# Fitting a helical minibinder to a MarR-type protein

The target is an HTH marR-type domain-containing protein from Actinomycetota, possibly represented here by a single domain. Its site is mostly helical and mixes aromatic and aliphatic side chains with charged ones.

Target sequence: MLSEEFSKEMWDCWRDVSVAYGTFAKKMGVDTSELYVVDALWDEPEGLSQRSICEVCDMGKQTISAICKRLAARDVVVAHAGQADKRERIMALTDEGREQWRLPVESMRELEMKAAGAIGVEEGELFIRVIKQYAKTFQEEVQR

The binder has 64 residues and two helices.

Starting sequence: SPLATLLAGLFRRFWRLDARVDRIDERYERGEISEDEAEELYQQAFLNAARAMEARIDAYEERR

Modelled complex:
């Protein structure tokens, strides 16, 4: 039987994860929101629409627009027309952007894989089941 | 590994949710939004995160 105290402790643990990401970004001298946007585009050679970036990064439209504008001003990203909808603005990393952001992005991914890889298979699969149950119940209750 | 990739993605999602909650808190404390507006934004953030986590797990399970 779970309690309100357990829920607060769970959120405190997630905050520790967020602190770790913040410490990393500070060490690399980069803005956390920009890092997340650049990482979202990293494996997207054709880019993503700003709408897709909002969804992937879980950020508002105004925030994503401001970040993309700052990154474009520094030649990190470029906008071009979408193939299916030419009015859609697609943001993609430039070669210069990939070179500027290689160390932060690859270092973050390496650290993430190292941290996640230290979790055993049995423990990792149990965690997935727990998260699935939590997310499913939360979604059902929100929709009632 | 595929499992480690999934786990890293899920932990990164919690980082982004926490950051969004903090931003909503700041706007409320500054008087930029009402308590009712903040509550709606929290609910949207939590719902979006839950959907994103479910989608990642579903994709992983389809490849197993």
């Amino acid at each position: 039987m779970l309690s309100e105290e357990f829920s607060k402790e769970m959120w405190d643990c997630w905050r520790d994860v967020s602190v770790a990401y913040g410490t990393f970004a500070k060490k690399m001298g980069v803005d956390t929101s920009e890092l997340y946007v650049v990482d979202a585009l990293w494996d997207e050679p054709e880019g993503l629409s700003q709408r897709s970036i909002c969804e992937v990064c879980d950020m508002g439209k105004q925030t994503i627009s401001a970040i993309c504008k700052r990154l474009a001003a520094r030649d990190v990203v470029v906008a071009h027309a979408g193939q299916a909808d030419k009015r859609e603005r697609i943001m993609a990393l430039t070669d210069e952007g990939r070179e500027q952001w290689r160390l932060p992005v690859e270092s973050m991914r390496e650290l993430e894989m190292k941290a996640a890889g230290a979790i055993g298979v049995e423990e990792g699969e149990l965690f997935i089941r727990v998260i699935k149950q939590y997310a499913k119940t939360f979604q059902e209750e929100v929709q009632r | 590994s595929p499992l480690a990739t999934l786990l890293a993605g899920l932990f990164r999602r919690f980082w982004r949710l926490d950051a969004r909650v903090d931003r909503i808190d700041e706007r409320y404390e500054r008087g930029e939004i009402s308590e009712d507006e903040a509550e709606e934004l929290y609910q949207q953030a939590f719902l979006n995160a839950a959907r994103a986590m479910e989608a990642r797990i579903d994709a992983y399970e389809e490849r197993r």

All structures and binding outcomes here come from computational prediction, not measurement. Each mutant is made from and compared with the baseline, the best design so far. Target residues are labelled as such; all others are the binder's.

## The contact faces of the two helices

W15→N + L17→F + E61→L is predicted to bind worse than the start. On the first helix, W15 lies against target S18, Y21, T32 and Y36, and L17 against target W11; on the second, E61 pairs with target K132. The mutant has no reliable pose, but losing a broad ring and a salt bridge is a plausible cost.

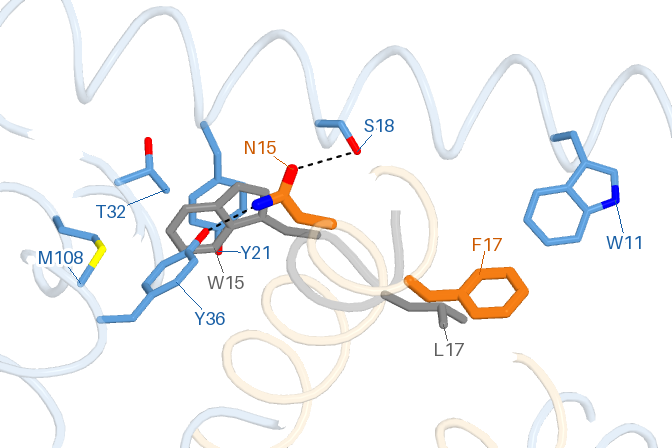
W15→N + L17→F near target W11, Y21 and Y36, with old side chains gray, new ones orange and target residues blue. These views use one predicted model apiece and draw its polar contacts as dashes; the description keeps to bonds found in a majority of the models.

With S1→A + L6→D + L47→R, predicted affinity decreases sharply. The leucines touch target I128 and Q139, respectively. Charged replacements may be costly to bury, although the new contacts cannot be established.

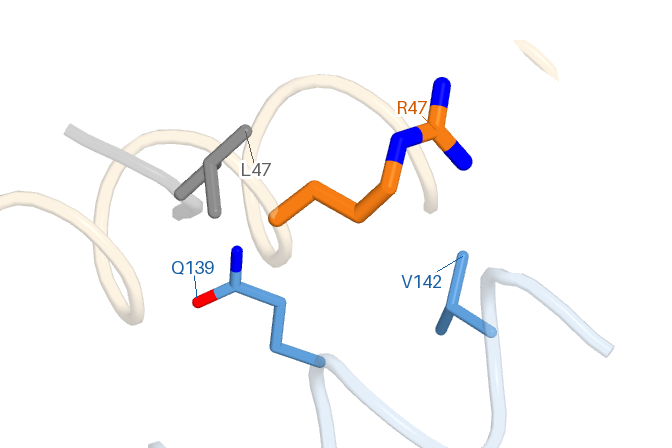
L47→R beside target Q139 and V142.

L3→V + F14→G + L17→I + Y60→D comes out far behind in the prediction, with no dependable placement. Glycine removes the ring that meets target W14, F127 and I131, and it may also loosen the helix.

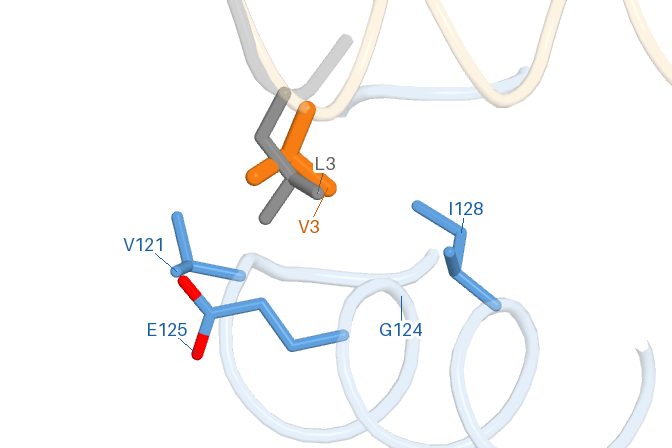
L3→V near target V121 and G124.

R12→W + F14→W + R51→L + E54→Y is predicted to be severely damaging. It gives up the salt bridges from R12 to target D39 and E112 and enlarges the already packed residue 14. Crowding is possible, but the pose is too uncertain to show it.

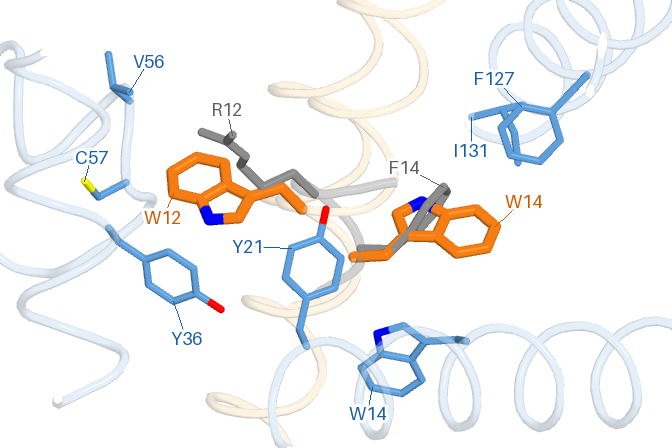
R12→W + F14→W among target W14, Y21, Y36 and F127.

S1→N + R12→F + D22→G + M53→A is predicted to bind far worse. Its placement is unresolved, but the charges that pair R12 with target D39 and E112, and D22 with target R15, are gone. The starting design remains the baseline.

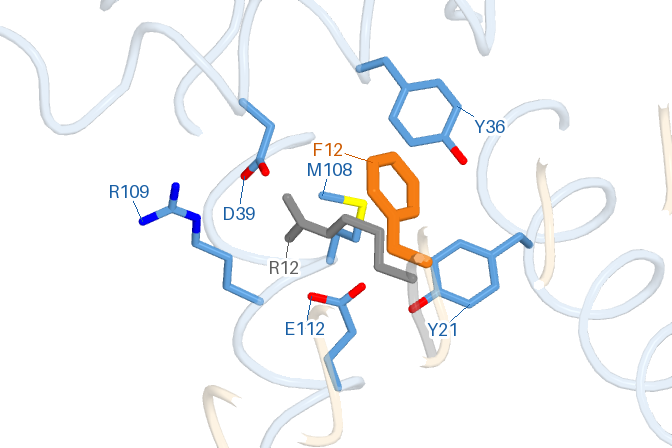
R12→F near target Y21, D39 and E112.

## Around target W11, W14 and A135

With D18→F + D22→Y + Q43→V + E54→L, predicted affinity increases greatly. Both aspartates give up salt bridges to target R15. Their aromatic replacements settle against target W11 and W14, and F18 also reaches target M10. On the second helix, V43 finds target V142 where glutamine has no steady partner, while L54 trades a hydrogen bond to target Q139 for packing along target K132, A135 and K136.

Burying nonpolar surface probably repays the lost polar bonds, though no single edit can take the credit. All four enter the baseline.

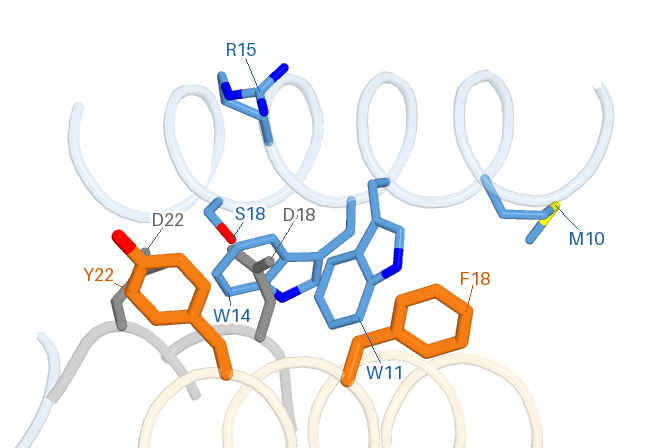
D18→F + D22→Y beside target M10, W11, W14 and R15.

A4→S + F11→M + A50→L comes out far behind this baseline in the prediction. S4 remains a glancing contact, and M11 keeps target F127 but loses target I119. L50 keeps target A135 and exchanges target Q139 for F138. The unedited F14 also changes partners, suggesting a shift of the whole binder.

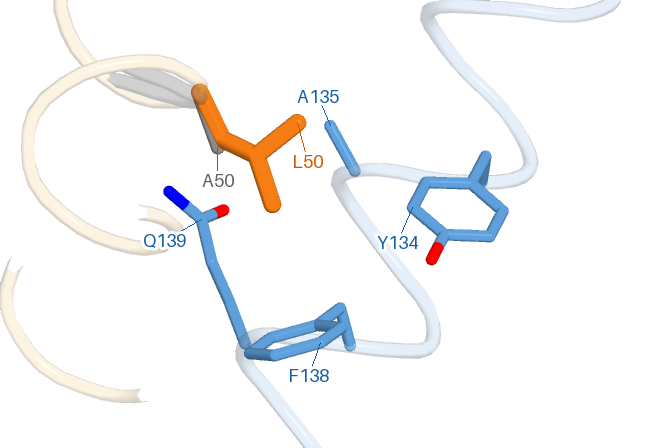
A50→L near target A135, F138 and Q139, with the old binder laid onto the new pose.

L10→I + R20→T + L54→N is predicted to be damaging. I10 still meets target F127, but T20 only grazes target D58, which arginine lies against. N54 hydrogen-bonds to target Q139, apparently a poor exchange for leucine's packing.

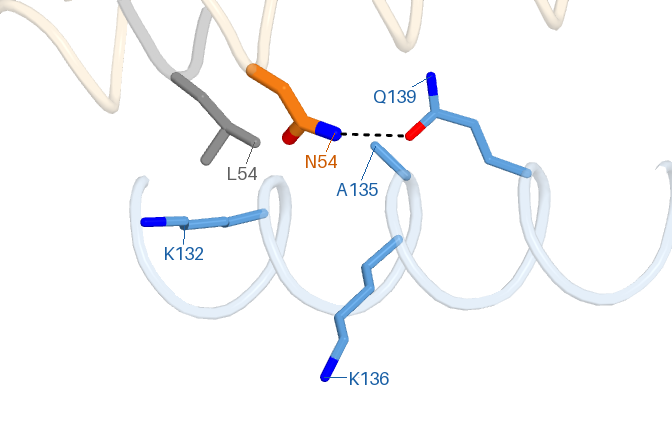
L54→N among target K132, A135, K136 and Q139.

## Along the first helix

Predicted affinity decreases steeply with L3→E + R16→V + A19→S + I57→A. No trustworthy pose emerges. Shorter side chains may forfeit the contacts of R16 with target Y36 and D58, and of I57 with target I128 and K132.

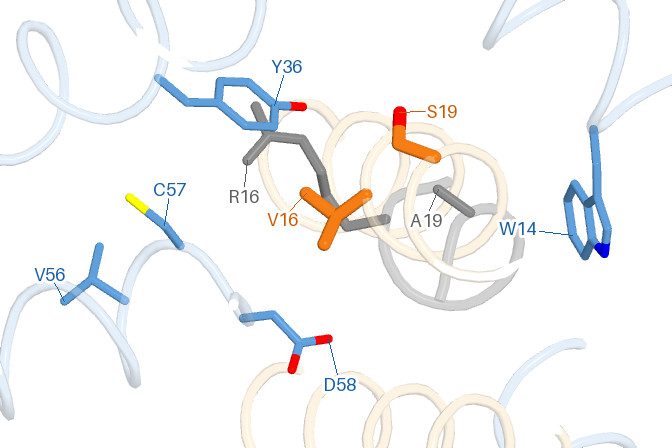
R16→V + A19→S near target W14, Y36 and D58.

L3→K + R12→E + F46→W + L47→F is predicted to bind much worse. E12 could repel target D39 and E112, and larger residues at 46 and 47 could crowd target F138. Without a settled pose, both ideas remain inferences.

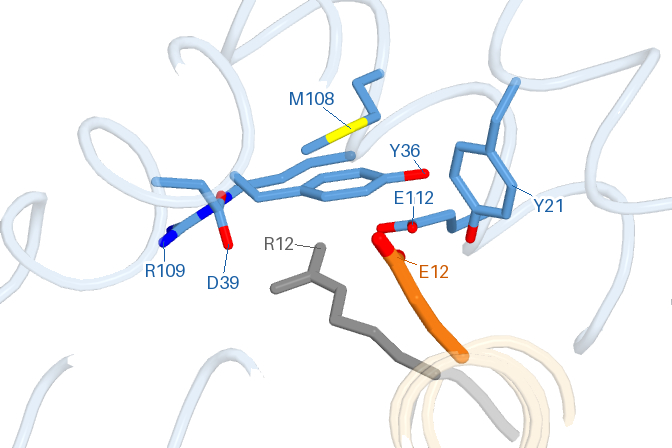
R12→E near target D39, R109 and E112, with the mutant laid onto the baseline's pose.

L3→F + L10→Y + F11→L + E61→L falls far behind in the prediction and cannot be placed reliably. L10 and F11 both rest on target F127, so reshaping them together may spoil that fit. The salt bridge to target K132 is also removed.

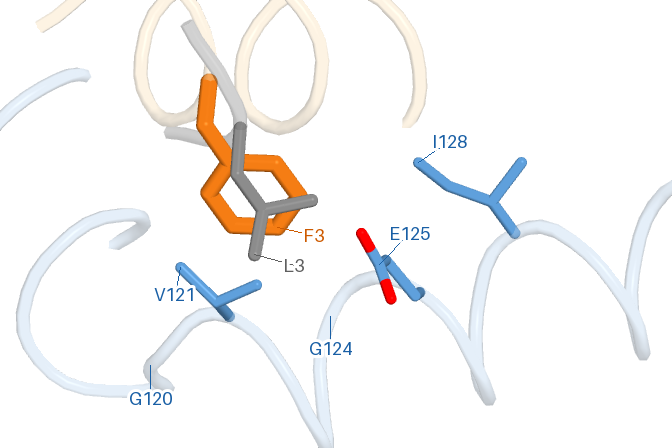
L3→F near target V121, G124 and I128.

For W15→S + L17→K + V43→I, predicted affinity decreases. K17 gains a salt bridge to target D58, and I43 keeps target V142. The likelier cost is at position 15: tryptophan spans target M10, C13, W14 and V17, whereas serine reaches only target V17 and S18.

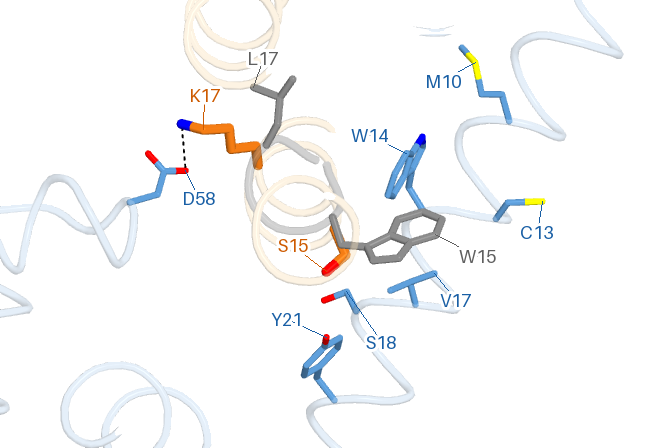
W15→S + L17→K near target W14, V17, S18 and D58.

R13→Q + F18→Q + Y22→R + L54→E is predicted to be highly damaging. Q13 loses the bonds to target E55 and D58. Q18 retains target W11 but leaves target M10 and W14, R22 has no lasting partner, and E54 returns to target Q139. The result fits the idea that nonpolar packing at 18, 22 and 54 matters.

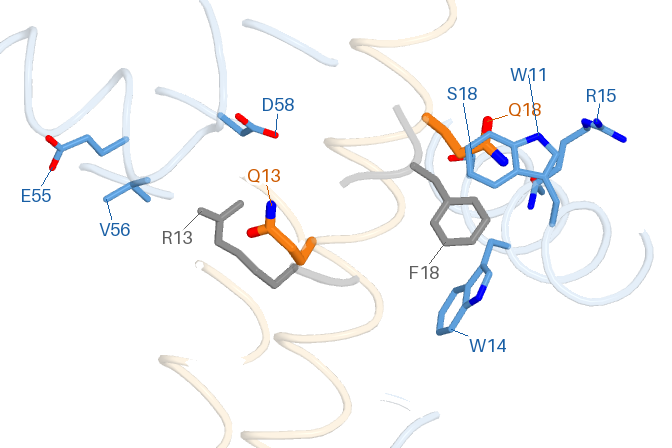
F18→Q + R13→Q near target W11, W14, E55 and D58.

## The flanks near target M113, V121 and Q139

T5→F + R51→N + R64→N is predicted to be tolerated, with essentially no change. F5 touches target M113 as threonine does, N51 hydrogen-bonds to target Q139, and N64 loses only a faint contact with target E125. These edits are not carried forward.

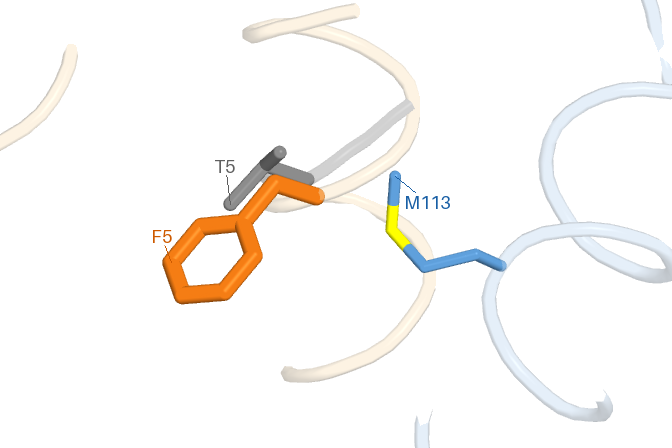
T5→F beside target M113.

F11→W + L47→F is predicted to bind far worse. F11 sits against target I119 and F127, and L47 against target F138, Q139 and V142. Either spot may lack room for more bulk, though the mutant's geometry is uncertain.

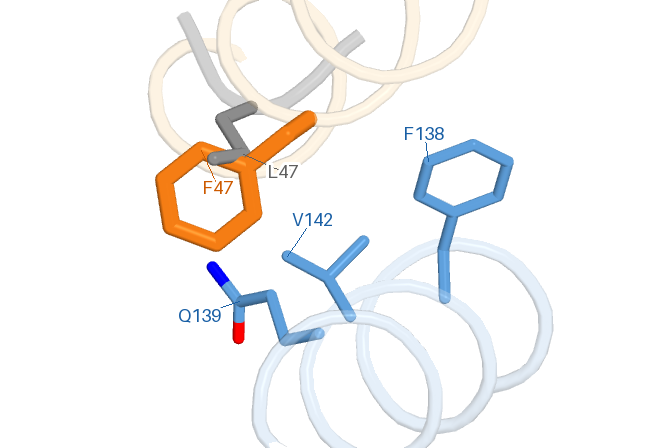
L47→F beside target F138, Q139 and V142.

L3→Q + R12→N + R16→E comes out ahead in the prediction. Where leucine simply touches target V121, Q3 hydrogen-bonds to its backbone and rests on target G124. N12 loses the salt bridges to target D39 and E112 but removes a positive charge near target R109, and E16 lets go of target Y36 and D58. Meanwhile, L17 and F18 gain target F6. Reduced repulsion and new packing may outweigh the losses. The three edits join the baseline.

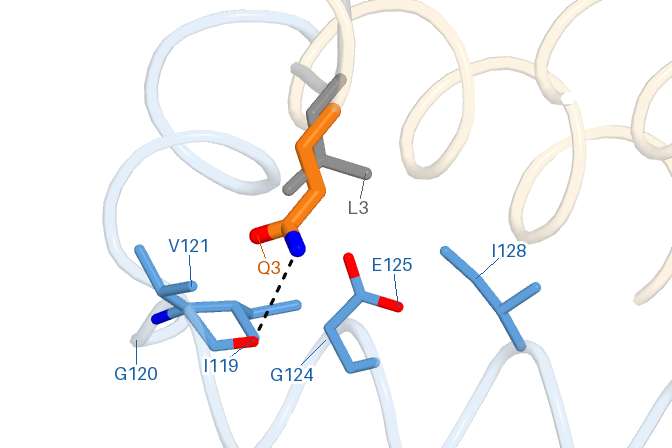
L3→Q near target V121 and G124.

## Around target F6, F138 and A116

With L17→R + E39→K, predicted affinity decreases greatly, and no clear pose remains. E39 only brushes target M1 and L2, so the more evident suspect is the charge replacing L17 against the ring of target F6.

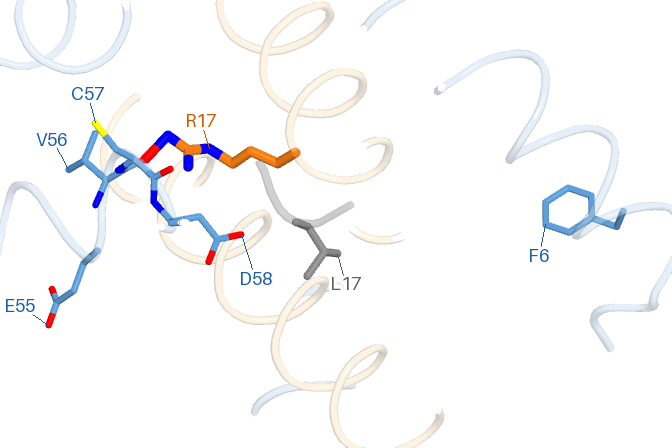
L17→R near target F6 and D58.

F11→M + A50→T is predicted to be advantageous. M11 again keeps target F127 and loses target I119. Alanine touches target A135 and Q139, whereas T50 fits against target Y134, A135 and F138 and hydrogen-bonds to target Q139. Threonine's methyl and hydroxyl groups seem suited to this mixed surface. The earlier M11 mutant with L50 fares badly, but it also carries S4 and has a different baseline, so threonine's effect is not isolated. Both edits are kept.

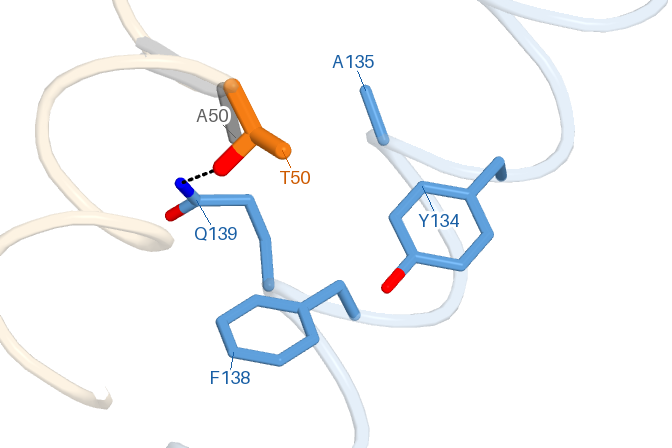
A50→T among target Y134, A135, F138 and Q139.

A4→T + Y22→M + L54→Q is predicted to bind much worse, and its contacts are unresolved. T4 may crowd target A116, M22 lacks the ring that meets target W11 and W14, and Q54 puts a polar group where leucine covers target A135.

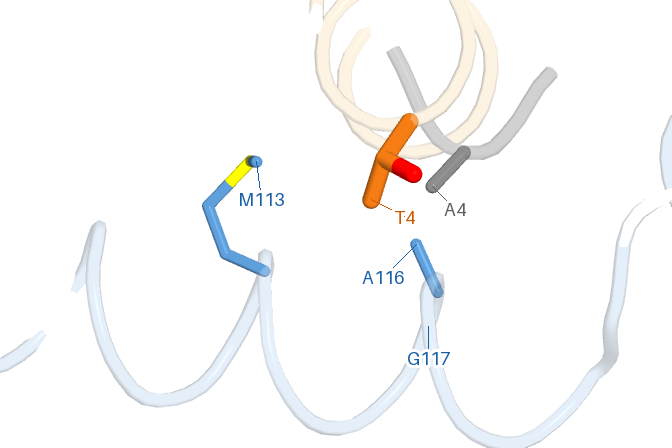
A4→T near target M113, A116 and G117.

## The whole interface

The best design carries L3→Q + F11→M + R12→N + R16→E + D18→F + D22→Y + Q43→V + A50→T + E54→L. It is predicted to bind far better than the start, with a confidently modelled interface.

Final sequence: SPQATLLAGLMNRFWELFARVYRIDERYERGEISEDEAEELYVQAFLNATRAMLARIDAYEERR

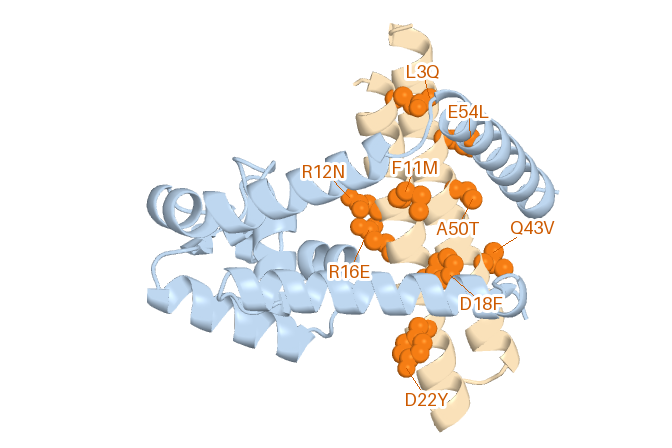
The final complex, with the target pale blue, the binder pale orange and side chains that differ from the start as orange spheres.

The predictions favor a largely nonpolar face across both helices. On the first, aromatic W15, F18 and Y22 gather around target W14, with F18 and Y22 also covering target W11 and L17 meeting target F6. L7, L10 and M11 cover target F127, while Q3 offers a hydrogen bond at the edge.

On the second helix, they favor V43, F46 and L47 against target F138 and V142, a compact threonine at 50, and aliphatic L54 and I57 alongside target K132, which also pairs with E61. The arginines at 12 and 16 appear dispensable in the right combination.

The changes to avoid, judging from edits made in groups, are shrinking W15, enlarging A4 or L47, making position 54 polar, removing the rings at 18 and 22, and placing charges on the nonpolar face.